User: The target is a putative Se/S carrier protein-like domain-containing protein from Clostridium: MDNSCIVVFNSSSNSIHMFKILKDQRLSVDLISTPCTISSGCSRAIKFSLSDLDKVIKSIEEDKIIVKGIYEKVYTSTAFYYKKIY

The starting design is an antibody Fv: VH: EVQLVQSGAEVKKPGESLKISCKGSGYISKRSAVGWVRQMPGEGLEWLGIIVLKDSDTKYSPSFQGQVTISVDKSINTAYLHWSSLKASDTAMYFCARSTLYLSGDKWYVLGAGPWGQGTLVTVSS VL: EIQMTQSPSTLSASVGDRVTITCRASQSVDSFLAWYQQKPGKAPKLLIYKVNVLQSGVPSRFSASGSGTEFTLTISGLQPDDFATYYCQQSYSTPYAFGQGTKVEIK

Predicted structure:
């Protein structure tokens, strides 16, 4: 079972800033397009493992990065959806 | 790295009050809760309760409801476990542990606890 | 209250063995299940949460699975450092009960 999360932003500058911070901590993260079910605009998100959630939250709060939220990818028998967890 | 440092061992008599502490060093997330766990000599782990640091929302195990009070001082990132009147059966090791709060709709939950404090041995004897 | 029962209570194994510990809940805990390791005189250490998510810094020889009411912790290639007592814990509903523990003895 893949326990992946995304952190979602309203601006590309915040997403790129956060992405650099997490890479400098050597976290395994990917910069992706925000799923349409979460945002109606063109925005960016960062995919990361649930196991890194505490580190990601710490970085958001310490660097005072504005985020829309953090979402967990939750699977059903045939699909998946994003559940807001932060 | 976050560490939890608990207050030192205590030797008390029945009927005395006691307040033990659990202080977070380093950065503590605003979405943190502190849980308390008891371990009697030679026994397993017993969950006592949990307090949310931000708003002091507290949940207790029914087995300990009314016997202890859990509180927090956010200004110094410290949680407390308080007995107004100790009993000999309170003799145990007491651990604190931090958990991150996660949302599910309008309800919070925790997934696991860590880091843990080093433990505080409380001995209650006449 | 949800009762958590571990089996076996004690097991003996050799270095290199594959061991499995079972945790059963008296009612569904969904996926709110964690595993801890505790060595004598030390605080518990989180190994796995959300059934199967390995905590950072925990060796990959630890794995876990399950859902609902039955869960397992597996240690593949047991090491001397793995001598300890292991606990499951549910966090679905308060009180967030622990299992009674499984002591792993290494020959």
């Amino acid at each position: 079972m893949d326990n992946s999360c995304i952190v979602v932003f309203n601006s590309s500058s915040n997403s790129i800033h956060m992405f650099k911070i997490l890479k400098d901590q050597r976290l395994s993260v990917d910069l992706i397009s925000t799923p349409c079910t979460i945002s109606s605009g063109c925005s960016r998100a960062i995919k990361f493992s649930l196991s890194d959630l505490d580190k990601v939250i710490k970085s958001i709060e310490e660097d005072k990065i504005i985020v829309k939220g953090i979402y967990e990818k939750v699977y059903t028998s045939t699909a998946f959806y994003y559940k807001k967890i932060y | 790295e976050v560490q939890l440092v608990q207050s030192g061992a205590e030797v008390k008599k029945p009927g005395e009050s006691l307040k033990i502490s659990c202080k977070g060093s380093g950065y503590i997330s605003k979405r943190s809760a502190v849980g308390w766990v008891r371990q009697m000599p030679g026994e397993g782990l017993e969950w006592l309760g949990i307090i949310v640091l931000k708003d002091s929302d507290t949940k207790y195990s029914p087995s300990f409801q009314g016997q202890v009070t859990i509180s927090v001082d956010k200004s110094i990132n410290t949680a407390y476990l308080h007995w107004s009147s100790l009993k000999a059966s309170d003799t145990a090791m007491y651990f604190c542990a931090r958990s991150t709060l996660y949302l599910s709709g309008d309800k919070w939950y925790v997934l696991g606890a860590g880091p843990w404090g080093q433990g505080t041995l409380v001995t209650v004897s006449s | 209250e949800i009762q958590m029962t571990q089996s076996p209570s004690t097991l003996s194994a050799s270095v290199g063995d594959r061991v499995t510990i079972t945790c059963r809940a008296s009612q569904s805990v969904d996926s709110f299940l964690a595993w801890y390791q505790q060595k004598p005189g030390k605080a518990p250490k989180l190994l796995i949460y959300k059934v199967n998510v390995l905590q950072s810094g925990v060796p990959s020889r630890f794995s876990a699975s399950g859902s609902g009411t039955e869960f397992t912790l597996t240690i593949s290639g047991l090491q001397p450092d793995d001598f300890a007592t292991y606990y499951c814990q549910q966090s679905y509903s308060t009180p967030y009960a622990f299992g009674q523990g499984t002591k792993v003895e290494i020959k």

How does it sit on the target?

Reply: The prediction gives it no reliable placement. Every structure and outcome here is computed, and none is measured in an assay. H: and L: mark the binder's heavy and light chains, numbered sequentially; unprefixed residues are the target's. Each design is compared with the template, the best design so far.

User: H:Tyr102 in CDR-H3 has no dependable contacts to begin with. Does editing H:Tyr102 to Leu reduce the hold on the target?

Reply: No, the predicted hold becomes much firmer, and this design becomes the template. H:Leu102 rests against Leu53 on a target helix and Ile85 on a strand. A compact hydrophobic side chain probably suits these aliphatic neighbours better than a bulky phenol ring.

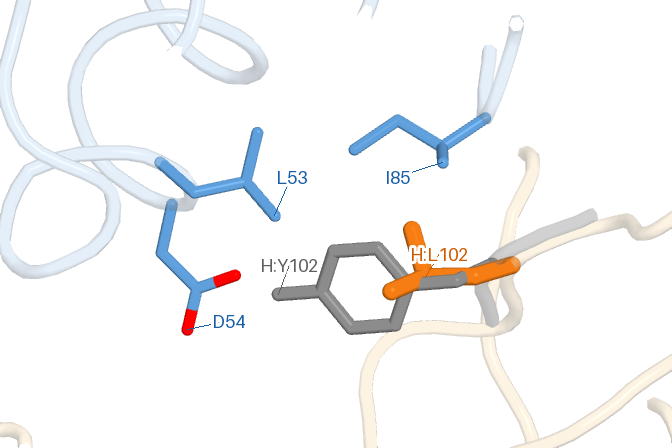
H:Tyr102 to Leu beside Leu53, Asp54 and Ile85, with the old side chain gray, the new one orange and target residues blue. In every panel, a dashed line is a polar contact in that particular model; the text counts only contacts that most of the models share.

User: Assuming H:Leu102 to Lys were built, replacing the leucine against Leu53 and Ile85, would it beat the template?

Reply: Probably not; it is predicted to fall far short. The binder loses its defined pose, plausibly because a charge is costly to bury between hydrophobic residues.

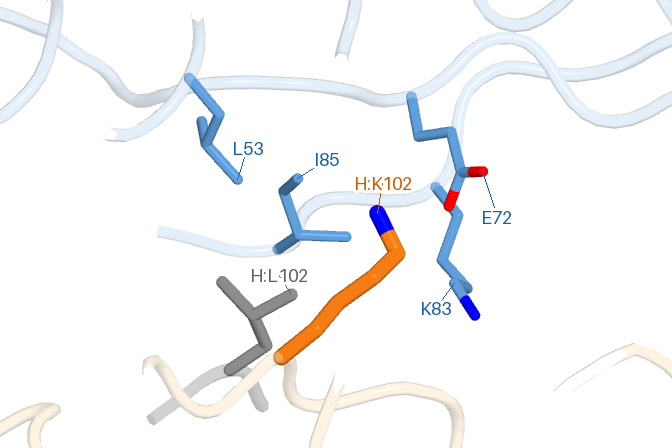
H:Leu102 to Lys, laid onto the template's pose near Leu53, Glu72, Lys83 and Ile85.

User: Take H:Tyr27 to Asn, H:Arg98 to Lys, L:Lys50 to His and L:Leu54 to Ser. In CDR-H1, H:Tyr27 lies against Lys58, Glu61 and Glu62, hydrogen bonding to Glu61. H:Arg98 in CDR-H3 forms a salt bridge with Asp54. In CDR-L2, L:Lys50 forms one with Glu72, and L:Leu54 grazes Ser51. Is the combination beneficial?

Reply: No, it is predicted to be highly detrimental, and no clear placement survives. Losing the aromatic ring and disturbing the charge pairs could each matter, but their effects cannot be separated.

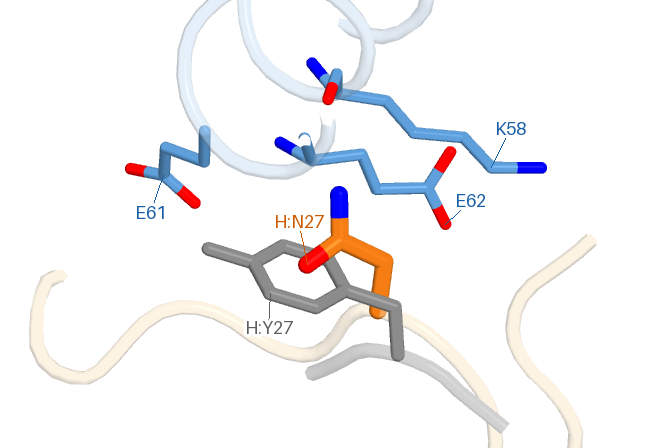
H:Tyr27 to Asn, overlaid on the template's pose beside Lys58, Glu61 and Glu62.

User: How does a design with H:Tyr27 to Val, H:Leu103 to Tyr, H:Ser104 to Asp and L:Leu54 to Arg compare in affinity? Besides the H:Tyr27 and L:Leu54 contacts, this involves CDR-H3, where H:Leu103 hydrogen bonds backbone to backbone with Ile85 and H:Ser104 brushes Lys83.

Reply: Its predicted affinity falls far short of the template's, and its pose is uncertain. Valine cannot supply the tyrosine's hydrogen bond, and the CDR-H3 edits may upset pairing with the strand. No single edit can be blamed.

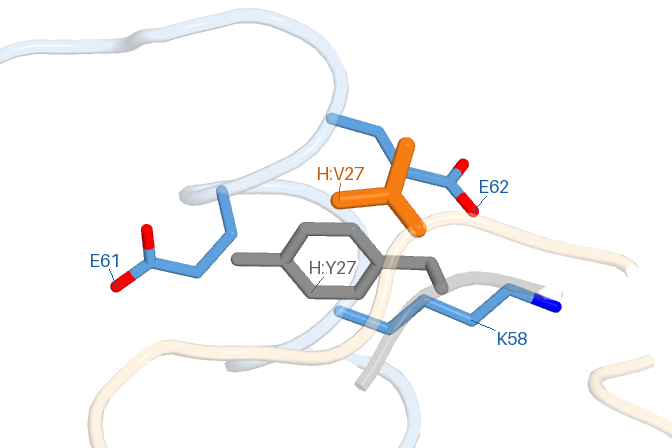
H:Tyr27 to Val near Lys58, Glu61 and Glu62.

User: In CDR-H1, H:Ser29 hydrogen bonds to Glu61 and H:Arg31 leans on Tyr86. What's the verdict on H:Ser29 to Ile with H:Arg31 to Asn?

Reply: Favorable: predicted binding is stronger, and both edits enter the template. H:Ile29 settles against Asp54, Ile57 and Lys58. H:Asn31 keeps the Tyr86 contact and makes a hydrogen bond to Glu61 through the backbone. H:Leu102 loses Leu53, and L:Ser56 loses a hydrogen bond to Lys55. Better nonpolar coverage of the helix may outweigh those losses, though the credit belongs to the pair.

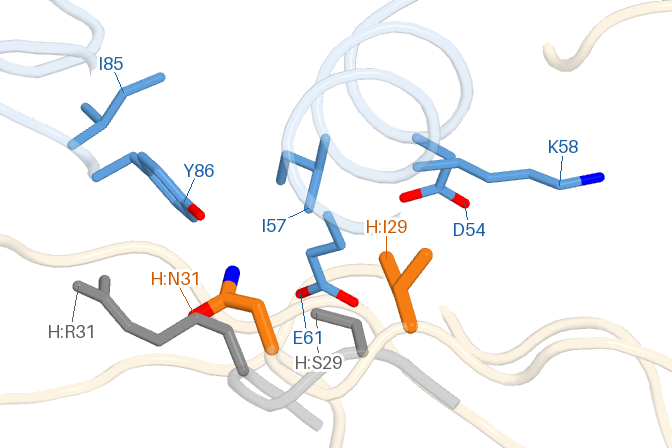
H:Ser29 to Ile and H:Arg31 to Asn among Asp54, Ile57, Lys58, Glu61, Ile85 and Tyr86.

User: Determine whether H:Ile29 to Val, H:Thr100 to Ser, H:Leu102 to Gly and L:Val53 to Thr together retain, exceed or fall short of the template's binding. H:Ile29 covers the helix, H:Thr100 in CDR-H3 hydrogen bonds to Asp54, H:Leu102 touches Ile85, and L:Val53 in CDR-L2 meets the loop residues Asn3, Leu50 and Ser51.

Reply: Predicted binding falls far short, with no trustworthy pose. Every edit removes nonpolar surface, so the combined loss of packing is a likely cause.

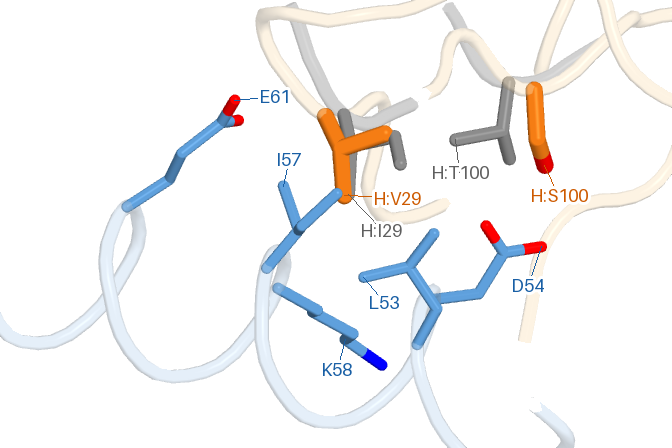
H:Ile29 to Val and H:Thr100 to Ser, laid onto the template's pose near Leu53, Asp54, Ile57, Lys58 and Glu61.

User: L:Ser31 in CDR-L1 makes no consistent target contact. Does L:Ser31 to Asp reduce the hold?

Reply: Yes, the predicted hold is greatly reduced, and the placement becomes unreliable. The contacts don't explain this; the added negative charge might disturb nearby loops.

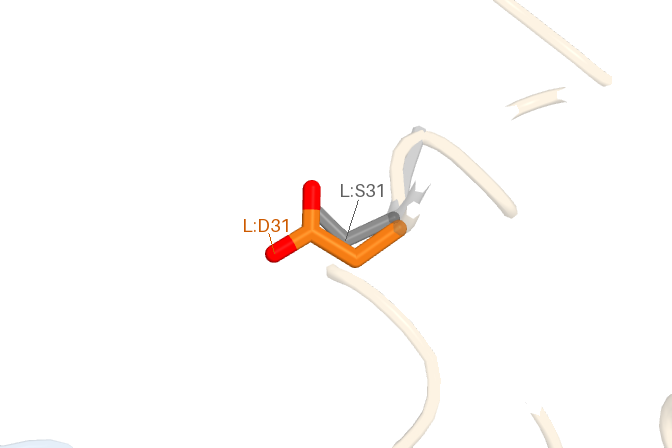
L:Ser31 to Asp, overlaid on the template's pose, with no target residue close enough to draw.

User: Suppose H:Val52 to Tyr in CDR-H2, H:Gly114 to Ala in CDR-H3, L:Phe32 to Trp in CDR-L1 and L:Val53 to Ile were built together. Only L:Val53 steadily touches the target, at Asn3, Leu50 and Ser51. Would this beat the template?

Reply: Most likely, yes: predicted binding improves, and all four edits are carried forward. L:Ile53 keeps only Asn3, and the other edited residues still make no steady contact. Elsewhere, H:Trp108 gains contact with Tyr86, while L:Lys50 loses contact with Leu50. The larger side chains may support the binding loops indirectly, but none is tested alone.

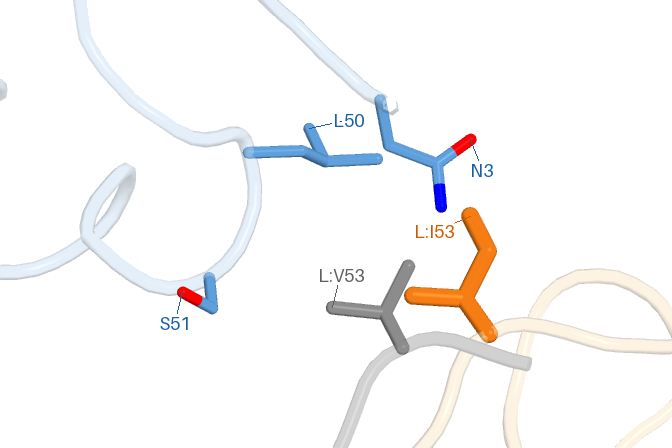
L:Val53 to Ile beside Asn3, Leu50 and Ser51.

User: The framework residue L:Tyr49 just skims Leu50 and Ser51. Can L:Tyr49 to Trp be regarded as beneficial?

Reply: No, it is predicted to be inconsequential, so the template stays. L:Trp49 packs against Leu50 and L:Ile53 reaches Ser51, but the salt bridge from L:Lys50 to Glu72 disappears. The gains and loss may cancel.

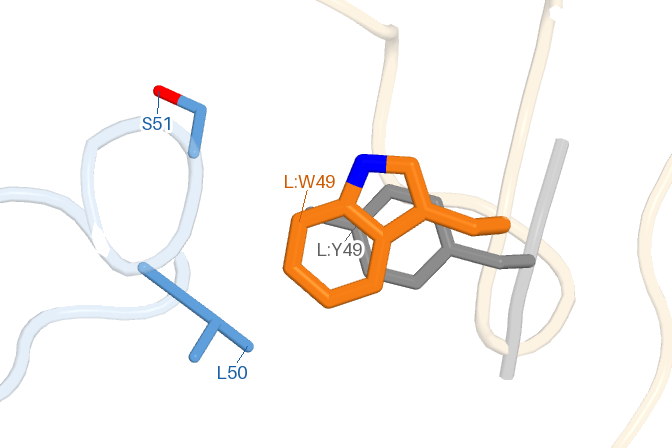
L:Tyr49 to Trp beside Leu50 and Ser51.

User: H:Ser104 now hydrogen bonds to Lys83. How does H:Ser104 to Thr compare with the template in affinity?

Reply: It falls far short in the prediction, which no longer settles on a pose. Threonine keeps the hydroxyl, so its extra methyl group may crowd the site or alter the loop's shape.

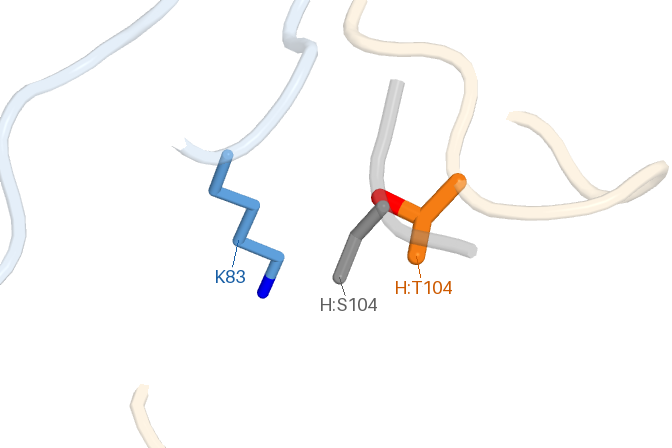
H:Ser104 to Thr, laid onto the template's pose near Lys83.

User: What's the verdict on H:Tyr27 to Trp, H:Asn31 to Phe, H:Arg98 to Tyr and H:Thr100 to Ile? H:Tyr27 lies along the helix, H:Asn31 touches Tyr86, and both hydrogen bond to Glu61. H:Arg98 and H:Thr100 are partners of Asp54.

Reply: Unfavorable: predicted binding is much weaker, with no dependable placement. Bulkier, more hydrophobic side chains probably leave these acidic residues poorly partnered, though the individual effects are unknown.

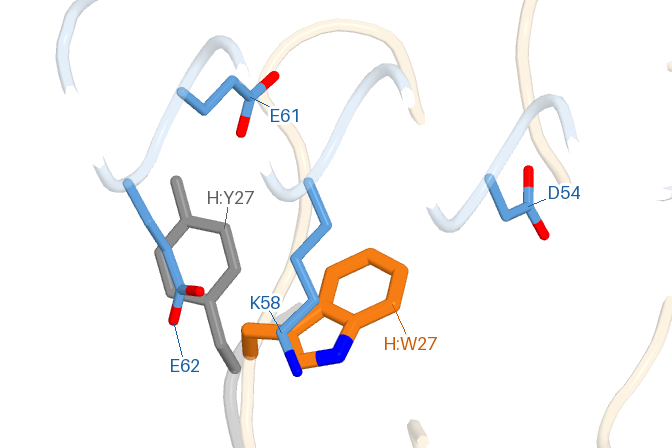
H:Tyr27 to Trp, overlaid on the template's pose near Asp54, Lys58, Glu61 and Glu62.

User: Determine how binding fares with H:Leu103 to Ile, H:Val110 to Pro, L:Trp32 to Phe and L:Ile53 to Val. H:Leu103 lies against Lys84 and Ile85, with its backbone bond to Ile85, and L:Ile53 touches Asn3. Neither H:Val110 in CDR-H3 nor L:Trp32 has steady contacts.

Reply: It is predicted to fall far short of the template. The pose shifts: H:Ile103 only grazes Lys84 and lacks the backbone bond, L:Val53 hardly reaches Asn3, and H:Trp108 leaves Tyr86. H:Pro110 and L:Phe32 make no steady contact. Isoleucine's branching or proline's rigidity could distort CDR-H3, but the light-chain reversions may also contribute.

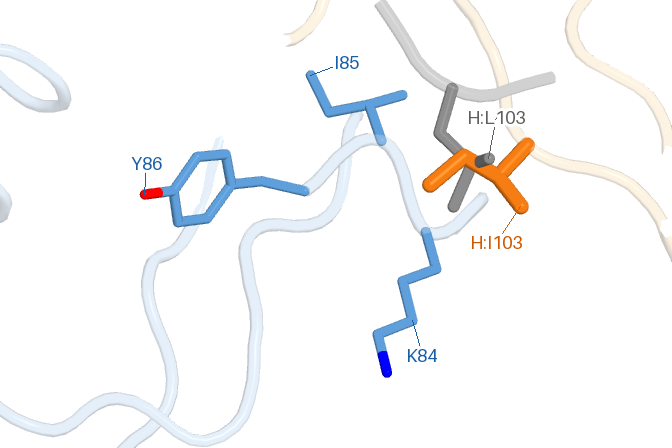
H:Leu103 to Ile beside Lys84, Ile85 and Tyr86.

User: Does L:Tyr49 to Leu, replacing the ring that skims Leu50 and Ser51, reduce the hold?

Reply: Yes, the modelled hold is reduced. As with tryptophan, the new residue meets Leu50 and L:Ile53 reaches Ser51. This time, however, H:Leu103 loses Lys84 and H:Trp108 loses Tyr86. An aromatic residue here may help position CDR-H3 against the strand.

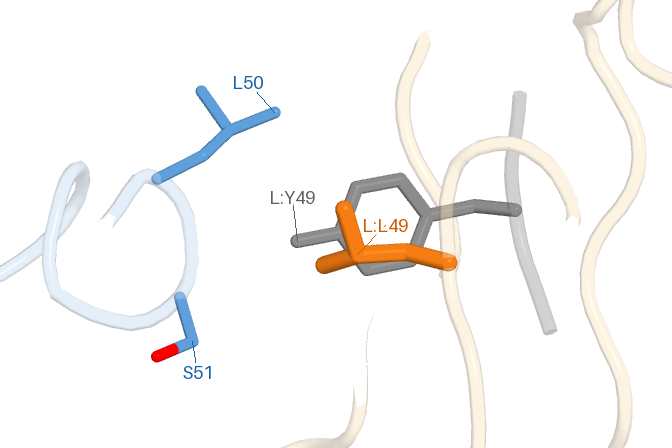
L:Tyr49 to Leu beside Leu50 and Ser51.

User: H:Leu102 rests on Ile85. If H:Leu102 to Ile were built, would it beat the template?

Reply: Probably not; they are predicted to be about even, and the template keeps leucine. H:Ile102 also rests on Ile85, suggesting that aliphatic character and size matter more here than branching.

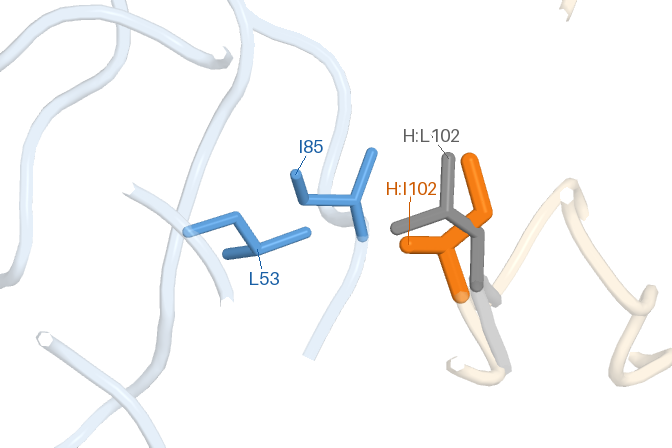
H:Leu102 to Ile near Leu53 and Ile85.

User: H:Ile29 sits against Asp54, Ile57 and Lys58. Is H:Ile29 to Val beneficial on its own?

Reply: No, it is predicted to be highly detrimental. H:Val29 touches Lys58 and Glu61 but misses Asp54 and Ile57, and H:Tyr27 loses Lys58. L:Tyr49 gains a hydrogen bond to the Leu50 backbone, apparently too little to compensate. Isoleucine's extra carbon seems necessary to seat the loop on the helix.

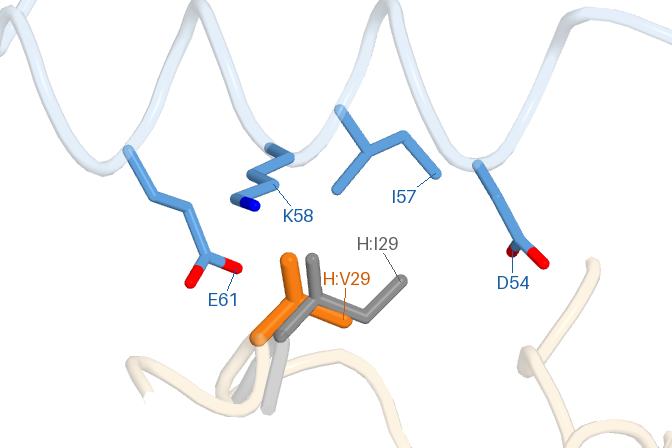
H:Ile29 to Val among Asp54, Ile57, Lys58 and Glu61.

User: H:Asn31 touches Tyr86 and has the backbone hydrogen bond to Glu61. How does H:Asn31 to Ile compare in affinity?

Reply: Predicted affinity falls far short of the template's, and the pose becomes uncertain. Asparagine may allow a backbone shape that branched isoleucine resists. A hydrophobic group may also be unwelcome here, since the designs with arginine or asparagine can take a defined pose, whereas the one containing phenylalanine does not.

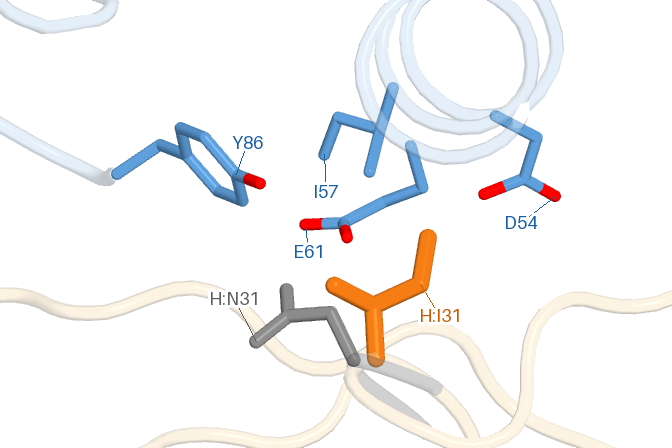
H:Asn31 to Ile near Asp54, Ile57, Glu61 and Tyr86.

User: Which design is best overall, and what does this target want from a binder?

Reply: The best carries H:Ser29 to Ile, H:Arg31 to Asn, H:Val52 to Tyr, H:Tyr102 to Leu, H:Gly114 to Ala, L:Phe32 to Trp and L:Val53 to Ile. Its predicted binding far exceeds the starting design's, although confidence in the interface is only moderate.

Its sequence is: VH: EVQLVQSGAEVKKPGESLKISCKGSGYIIKNSAVGWVRQMPGEGLEWLGIIYLKDSDTKYSPSFQGQVTISVDKSINTAYLHWSSLKASDTAMYFCARSTLLLSGDKWYVLGAAPWGQGTLVTVSS VL: EIQMTQSPSTLSASVGDRVTITCRASQSVDSWLAWYQQKPGKAPKLLIYKVNILQSGVPSRFSASGSGTEFTLTISGLQPDDFATYYCQQSYSTPYAFGQGTKVEIK

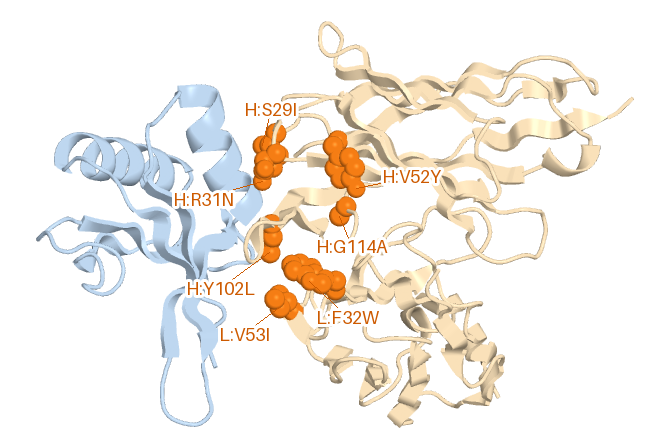
The whole final complex, with the target pale blue, the binder pale orange and side chains that differ from the start as orange spheres.

The predictions favor a heavy chain that spans helix and strand. On the helix, they favor H:Ile29 against Ile57 and polar partners for the acidic residues: H:Tyr27 and the backbone at H:Lys30 and H:Asn31 for Glu61, and H:Arg98 and H:Thr100 for Asp54. Of these, only H:Ile29 and H:Asn31 are tested singly.

On the strand, they favor leucine or isoleucine at H:102 against Ile85, H:Leu103 pairing with the Ile85 backbone, small H:Ser104 bonding to Lys83, and H:Trp108 against Tyr86. The light chain adds L:Ile53 at Asn3 and a possibly replaceable salt bridge from L:Lys50 to Glu72, and does best with an aromatic residue at L:49.

The predictions disfavor lysine or tyrosine at H:102, isoleucine at H:31 and aspartate at L:31. Even seemingly mild edits, such as valine at H:29 or threonine at H:104, are best avoided.